# Side-chain replacements in a minibinder against a bacterial HIRAN domain-containing protein

The site on this bacterial HIRAN domain-containing protein posed a mixed chemical problem. Hydrophobic side chains lay close to charged residues and exposed loop backbone, so a binder had to cover nonpolar surface while leaving the polar groups either water or a partner.

Target sequence: MKVKSIITKVRGVKQPHIQENVKVFACKDIGSFALVREPNNPHDPNAIAVRLGKLPLGYVPREIAKDLAPEMDQGKNYMAFFEKRNESPCHDTVGFTIRIEEADANPLIRKIK

Starting minibinder, 67 residues: QEDEENLELLAAFLRYIAKKDPDGNSDERQEKFYEAFKNDDYEEFDKLFSPYADDKIAVHFWKYLRQ

In silico complex, binder last:
Amino acid sequence: MKVKSIITKVRGVKQPHIQENVKVFACKDIGSFALVREPNNPHDPNAIAVRLGKLPLGYVPREIAKDLAPEMDQGKNYMAFFEKRNESPCHDTVGFTIRIEEADANPLIRKIK
Amino acid sequence: QEDEENLELLAAFLRYIAKKDPDGNSDERQEKFYEAFKNDDYEEFDKLFSPYADDKIAVHFWKYLRQ
Repeated sequence: MKVKSIITKVRGVKQPHIQENVKVFACKDIGSFALVREPNNPHDPNAIAVRLGKLPLGYVPREIAKDLAPEMDQGKNYMAFFEKRNESPCHDTVGFTIRIEEADANPLIRKIK
Repeated sequence: QEDEENLELLAAFLRYIAKKDPDGNSDERQEKFYEAFKNDDYEEFDKLFSPYADDKIAVHFWKYLRQ
């Protein structure tokens, strides 16, 4: 089966503490982000957070999360890769676009040896 | 759960500096980062960190790794 690849804007980036992280970490030099299920999210039981370790960067859009969350709950691993930074002279809020791909392993700790 | 998320953040930082400083970031140095972090050895961690103190992204990592 081919690797599933989805390109999407990250949502929910406007809160100040999230914006702080996005402005610094949403760049090619970071490159990748974790996708973390939030099944107890009161706004969406399919919620999938975009994070860098403990640091929040936003959410996968609801329509995509609806499709991915059941697969993740059954054990499939997905990872987000930086695609581009989204900025506008019309507003101060910075966003970003990610590419979601099925991943074989969680890089919790980069093992030396 | 919180320790796992902190280690994930450290791993992200180490991947970042490996790209930034491939010649100066040996496997031994990365292991020292993990050991200092796990032991709450802030003095040793800051010594290891000091080459990156003028890197805005690295400093942002450091703020949260030093909590």

All structures and binding effects described here were computed, and none was measured.

The binder initially approached through helices 1 and 4. Its Leu9 lay against target Leu52, Lys54 and Leu55, and its Phe61 against target Phe25, Ile30 and Leu52. Every replacement was made in the binder, and each mutant was compared with the working design, the best up to that point.

## Valine 59 to tyrosine, tyrosine 64 to lysine

This mutant ranked better and became the working design. On helix 4, Lys64 turned the tyrosine's hydrogen bond with target Glu20 into a salt bridge, keeping the contacts with target Lys54 and Leu55. Binder His60 lost contact with target Glu20 and Asn21. Charge pairing plausibly helped, although position 59, outside the interface, may have contributed.

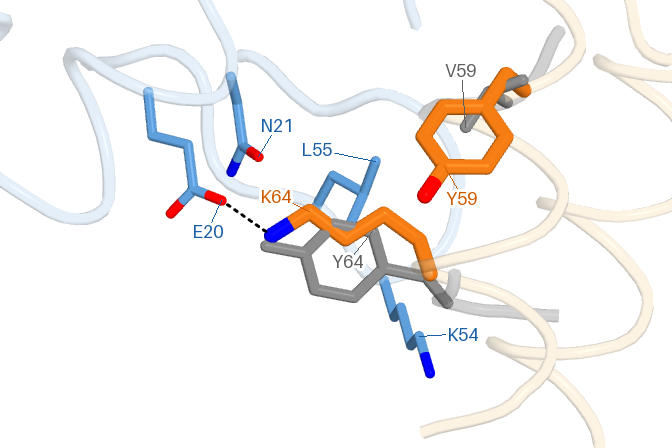
Tyrosine 64 to lysine and valine 59 to tyrosine, with old side chains gray, new ones orange, and target Glu20, Lys54 and Leu55 blue. In every panel, a dashed line is a polar contact in that particular model; some don't hold up in repeat predictions, and the text doesn't count them.

## Lysine 19 to tyrosine, lysine 20 to asparagine, isoleucine 57 to leucine

The predicted effect was strongly negative. Binder Lys20 had paired with target Asp29, Lys19 had grazed the same loop, and Ile57 had rested on target Phe25. The mutant could not be placed reliably, so blaming the lost charges remained a guess.

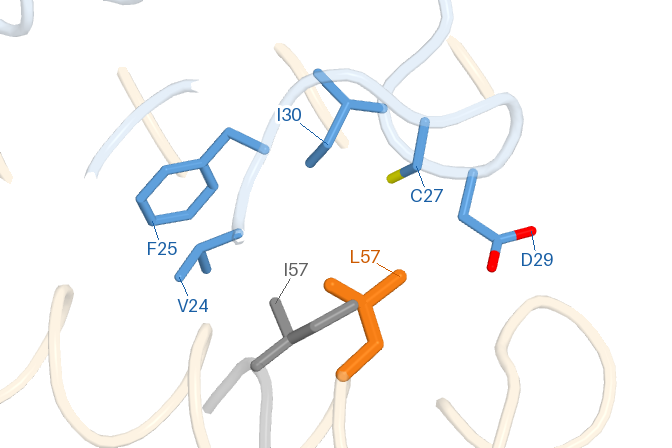
Isoleucine 57 to leucine, with target Val24, Phe25 and Ile30.

## Glutamate 5 to tryptophan, leucine 9 to glutamine, alanine 12 to lysine, histidine 60 to valine

This combination scored far below the working design. Trp5 gave up the salt bridge to target Arg51, and Gln9 left target Leu52. New hydrogen bonds, from Gln9 to the target Lys54 backbone and from Lys12 to target Ser32, did not rescue it, nor did Val60 reaching target Phe25.

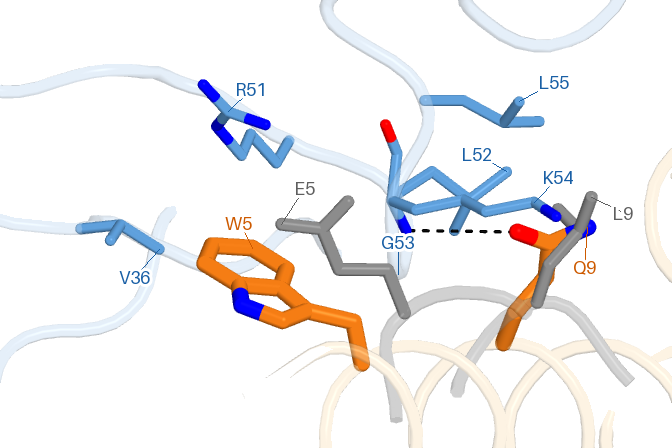
Leucine 9 to glutamine and glutamate 5 to tryptophan, with target Arg51, Leu52, Lys54 and Leu55.

## Glutamate 5 to alanine, aspartate 27 to glutamate, glutamate 31 to glutamine, histidine 60 to alanine

The predicted effect was positive, and all four replacements were kept. Ala5 retained the backbone hydrogen bond and packing with target Lys54, so the lost salt bridge to target Arg51 appeared dispensable. Ala60 touched target Phe25 where histidine had touched Val24. The helix 2 replacements, at 27 and 31, stayed outside the interface.

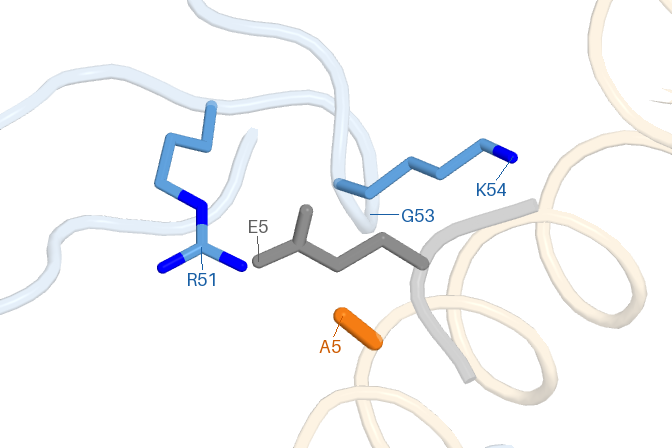
Glutamate 5 to alanine, with target Arg51, Gly53 and Lys54.

## Tyrosine 16 to tryptophan, lysine 19 to leucine

The pair ranked far worse. On helix 1, Trp16 still lay against target Asp29 and Ile30, and position 19 remained marginal, so the contacts explained little. A bulkier ring or less positive charge beside target Asp29 might have been responsible.

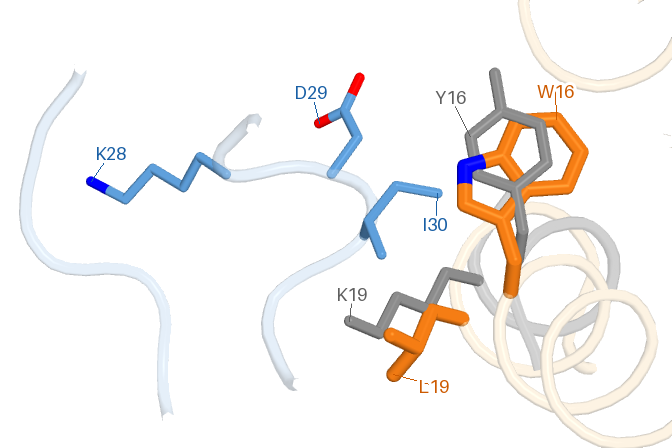
Tyrosine 16 to tryptophan and lysine 19 to leucine, with target Lys28, Asp29 and Ile30.

## Arginine 15 to lysine, phenylalanine 61 to leucine

This mutant scored below the working design. Leu61 kept target Phe25 but lost Ile30 and Leu52, suggesting that leucine could not span the patch. Gains elsewhere, including a hydrogen bond from Lys15 to target Ser32 and packing against target Leu108, did not compensate.

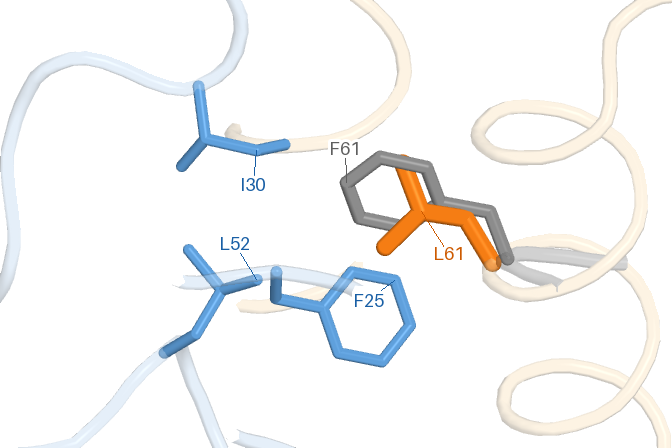
Phenylalanine 61 to leucine, with target Phe25, Ile30 and Leu52.

## Glutamate 8 to serine, tyrosine 16 to tryptophan, phenylalanine 61 to tryptophan

Here the predicted effect was large and negative, and no dependable complex emerged. Glu8 had only brushed target Gly53, whereas both aromatic residues had packed against target Ile30. Enlarging them together may have crowded the interface.

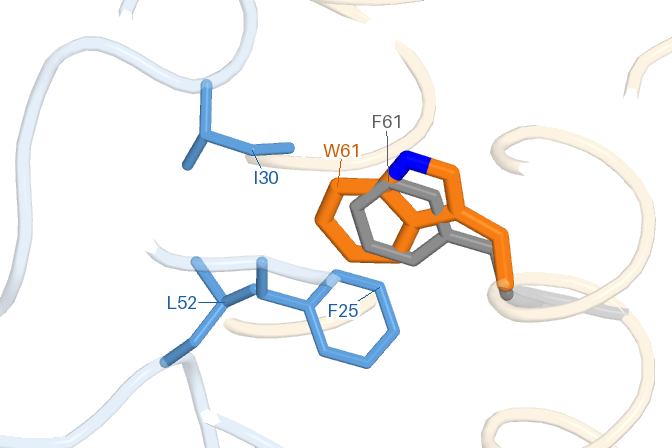
Phenylalanine 61 to tryptophan, with target Phe25, Ile30 and Leu52.

## Leucine 7 to isoleucine, lysine 19 to arginine, glutamine 67 to tryptophan

The mutant ranked worse. Arg19 gained a hydrogen bond to the target Asp29 backbone, Trp67 lost a glancing contact with target Lys54, and position 7 stayed off the target. These changes offered no clear explanation.

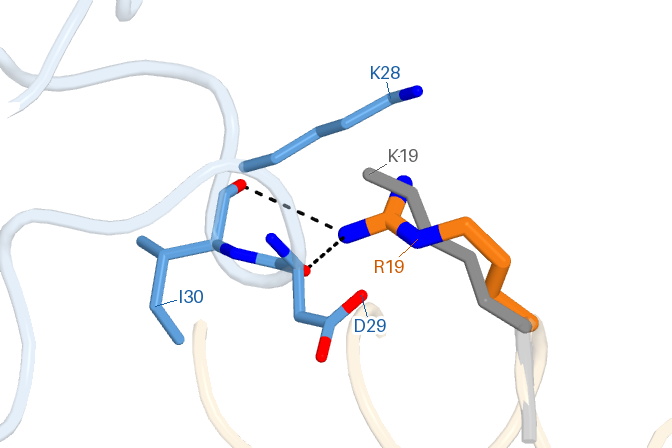
Lysine 19 to arginine, with target Lys28, Asp29 and Ile30.

## Glutamate 2 to proline, glutamate 4 to glutamine, leucine 14 to isoleucine

This mutant scored above the working design and succeeded it. None of these positions contacted the target steadily, before or after. The benefit was presumably indirect, perhaps through reduced negative charge or the shape of helix 1.

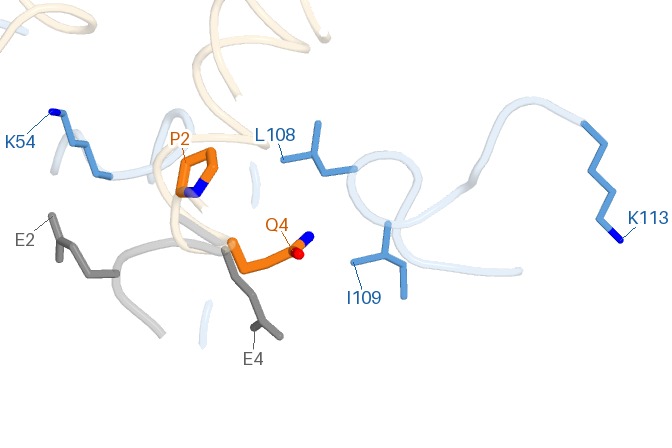
Glutamate 4 to glutamine and glutamate 2 to proline, with target Lys54, Leu108, Ile109 and Lys113.

## Isoleucine 57 to valine, alanine 60 to threonine, phenylalanine 61 to leucine, glutamine 67 to arginine

These replacements ranked far worse. Val57 added contact with target Ile30 and Thr60 with target Val24, while Arg67 found no steady partner. Leu61 again lost target Ile30 and Leu52, and its neighbours apparently could not substitute for the ring.

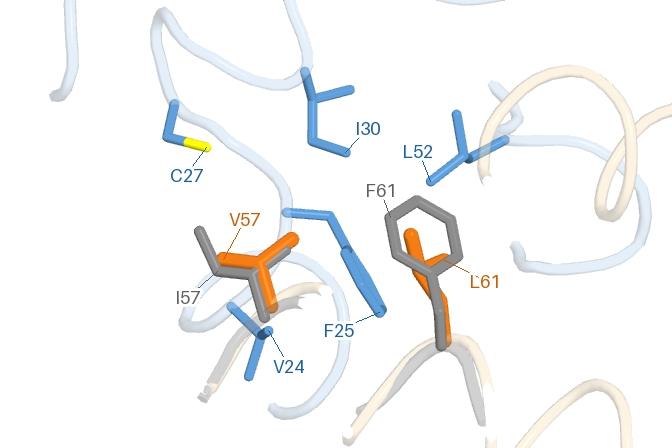
Isoleucine 57 to valine and phenylalanine 61 to leucine, with target Phe25, Ile30 and Leu52.

## Asparagine 6 to aspartate, arginine 15 to aspartate, aspartate 54 to lysine

The predicted effect was negative. Asp6 exchanged a hydrogen bond and packing with target Lys54 for a salt bridge. Asp15 lost a faint contact with target Ser32, binder Lys19 lost its hydrogen bond to the target Asp29 backbone, and the binder's own position 54 remained uninvolved. The new ion pair was evidently not enough.

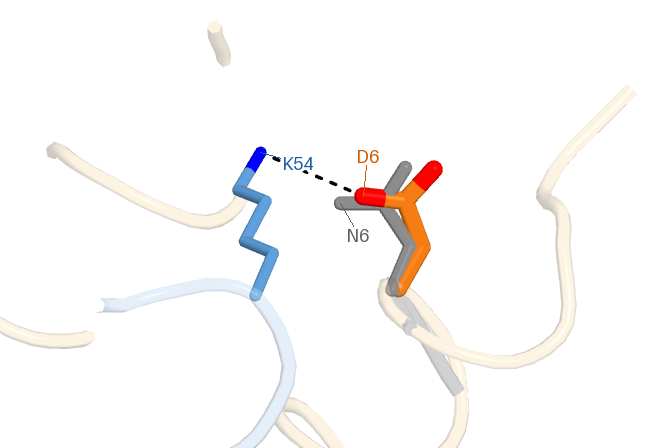
Asparagine 6 to aspartate, with target Lys54.

## Alanine 5 to asparagine, lysine 19 to glutamine, phenylalanine 61 to tyrosine

This mutant scored far below the working design, and its placement was uncertain. A hydroxyl at 61 might have been costly to bury among target Phe25, Ile30 and Leu52. However, Ala5 and Lys19 had both hydrogen-bonded to target backbone, so their replacements were also suspect.

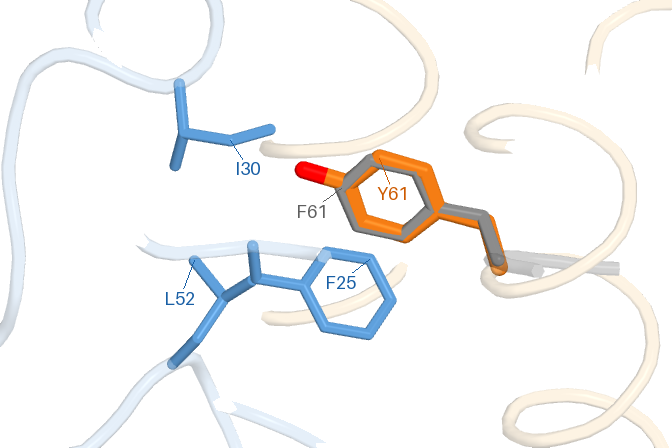
Phenylalanine 61 to tyrosine, with target Phe25, Ile30 and Leu52.

## Leucine 9 to glutamine, glutamine 67 to tyrosine

The predicted effect was strongly negative. Gln9 again traded target Leu52 for a hydrogen bond to the Lys54 backbone, and binder Ala5 lost its hold on that lysine. Because position 67 gave up only a marginal contact, the polar amide at 9 seemed the likelier cause.

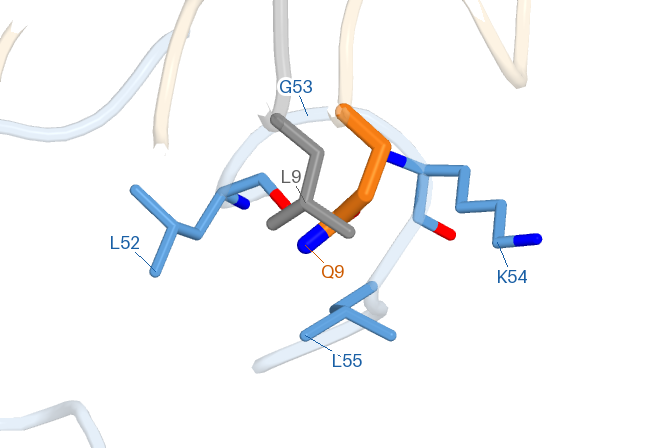
Leucine 9 to glutamine, with target Leu52, Lys54 and Leu55.

## Alanine 5 to valine, glutamate 8 to glutamine, leucine 9 to tryptophan, glutamine 67 to phenylalanine

This set ranked far worse and yielded no trustworthy binding geometry. Tryptophan may have been too large for leucine's place against target Leu52 and Leu55, although its effect could not be separated from the others.

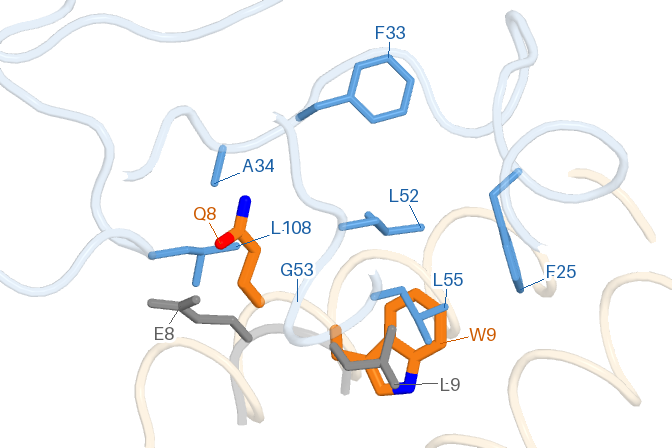
Leucine 9 to tryptophan and glutamate 8 to glutamine, with target Leu52, Gly53 and Leu55.

## Asparagine 6 to glutamine, tyrosine 16 to tryptophan, lysine 20 to tyrosine, glutamine 67 to glutamate

The mutant scored far below the working design. Tyr20 lost the salt bridge to target Asp29, Gln6 lost the hydrogen bond to target Lys54, and binder Ile57 left target Phe25. These losses probably outweighed Trp16 reaching target Ile30 and a new backbone hydrogen bond from Glu67 to target Lys54.

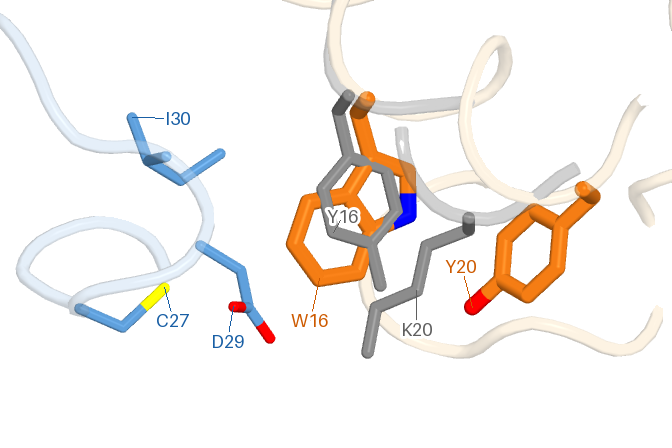
Tyrosine 16 to tryptophan and lysine 20 to tyrosine, with target Cys27, Asp29 and Ile30.

## Leucine 9 to valine, arginine 15 to lysine, alanine 60 to valine

The predicted effect was sharply negative. Val9 fell short of target Leu52, Val60 added target Val24, and position 15 remained peripheral. Binder Ala5 and Lys64 both lost their backbone hydrogen bonds to target Lys54. Position 9 seemed to need reach as well as hydrophobicity.

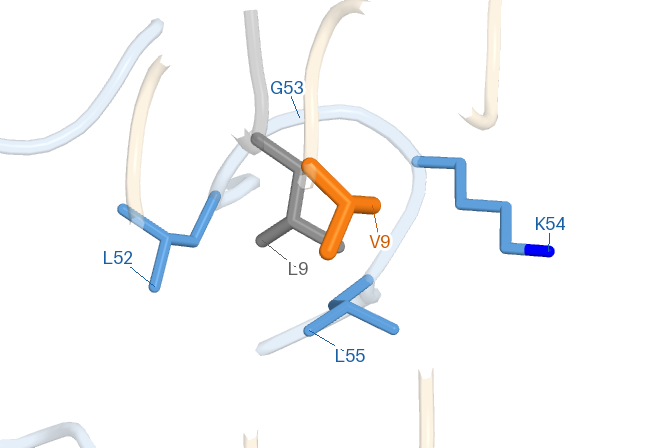
Leucine 9 to valine, with target Leu52, Lys54 and Leu55.

## Glutamate 8 to arginine, phenylalanine 61 to valine

This pair ranked far worse, with no reliable arrangement on the target. Valine was probably too small to bridge target Phe25, Ile30 and Leu52, though the charge reversal near target Gly53 may also have mattered.

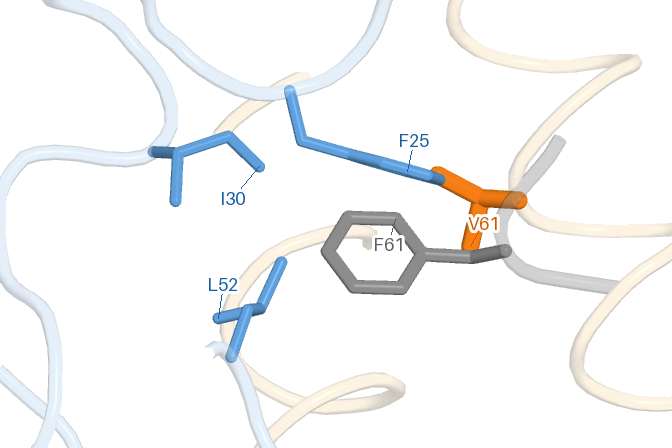
Phenylalanine 61 to valine, with target Phe25, Ile30 and Leu52.

## The final design and what the predictions favored

The best design carried Pro2, Gln4, Ala5, Ile14, Glu27, Gln31, Tyr59, Ala60 and Lys64. It ranked far better than the start, and its interface was predicted with confidence.

Final sequence: QPDQANLELLAAFIRYIAKKDPDGNSEERQQKFYEAFKNDDYEEFDKLFSPYADDKIAYAFWKKLRQ

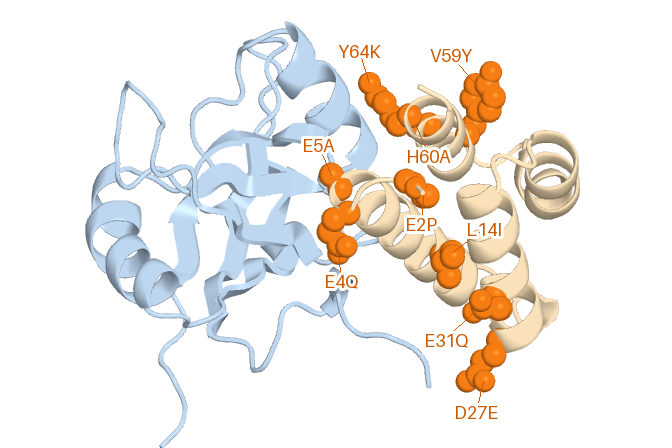
The final complex, with the target pale blue, the binder pale orange, and side chains that differ from the start as orange spheres.

Every mutant combined replacements, so preferences at single positions were inferences. The predictions favored a closely fitted hydrophobic centre: binder Leu9 against target Leu52 and Leu55, and binder Phe61 across target Phe25, Ile30 and Leu52, flanked by binder Ala12, Ile57 and Ala60.

Around that centre, they favored lysines at binder positions 19 and 20 facing target Asp29, with binder Tyr16 alongside, and lysine at 64 facing target Glu20. Target Lys54 was held by binder Asn6 and the backbones of binder Ala5 and Lys64.

The predictions argued against smaller, bulkier or more polar residues at 9 and 61, tryptophan at 16, and removing the positive charges at 19 and 20. Above all, they disfavored trading away packing on target Leu52, a loss that added hydrogen bonds never made up for.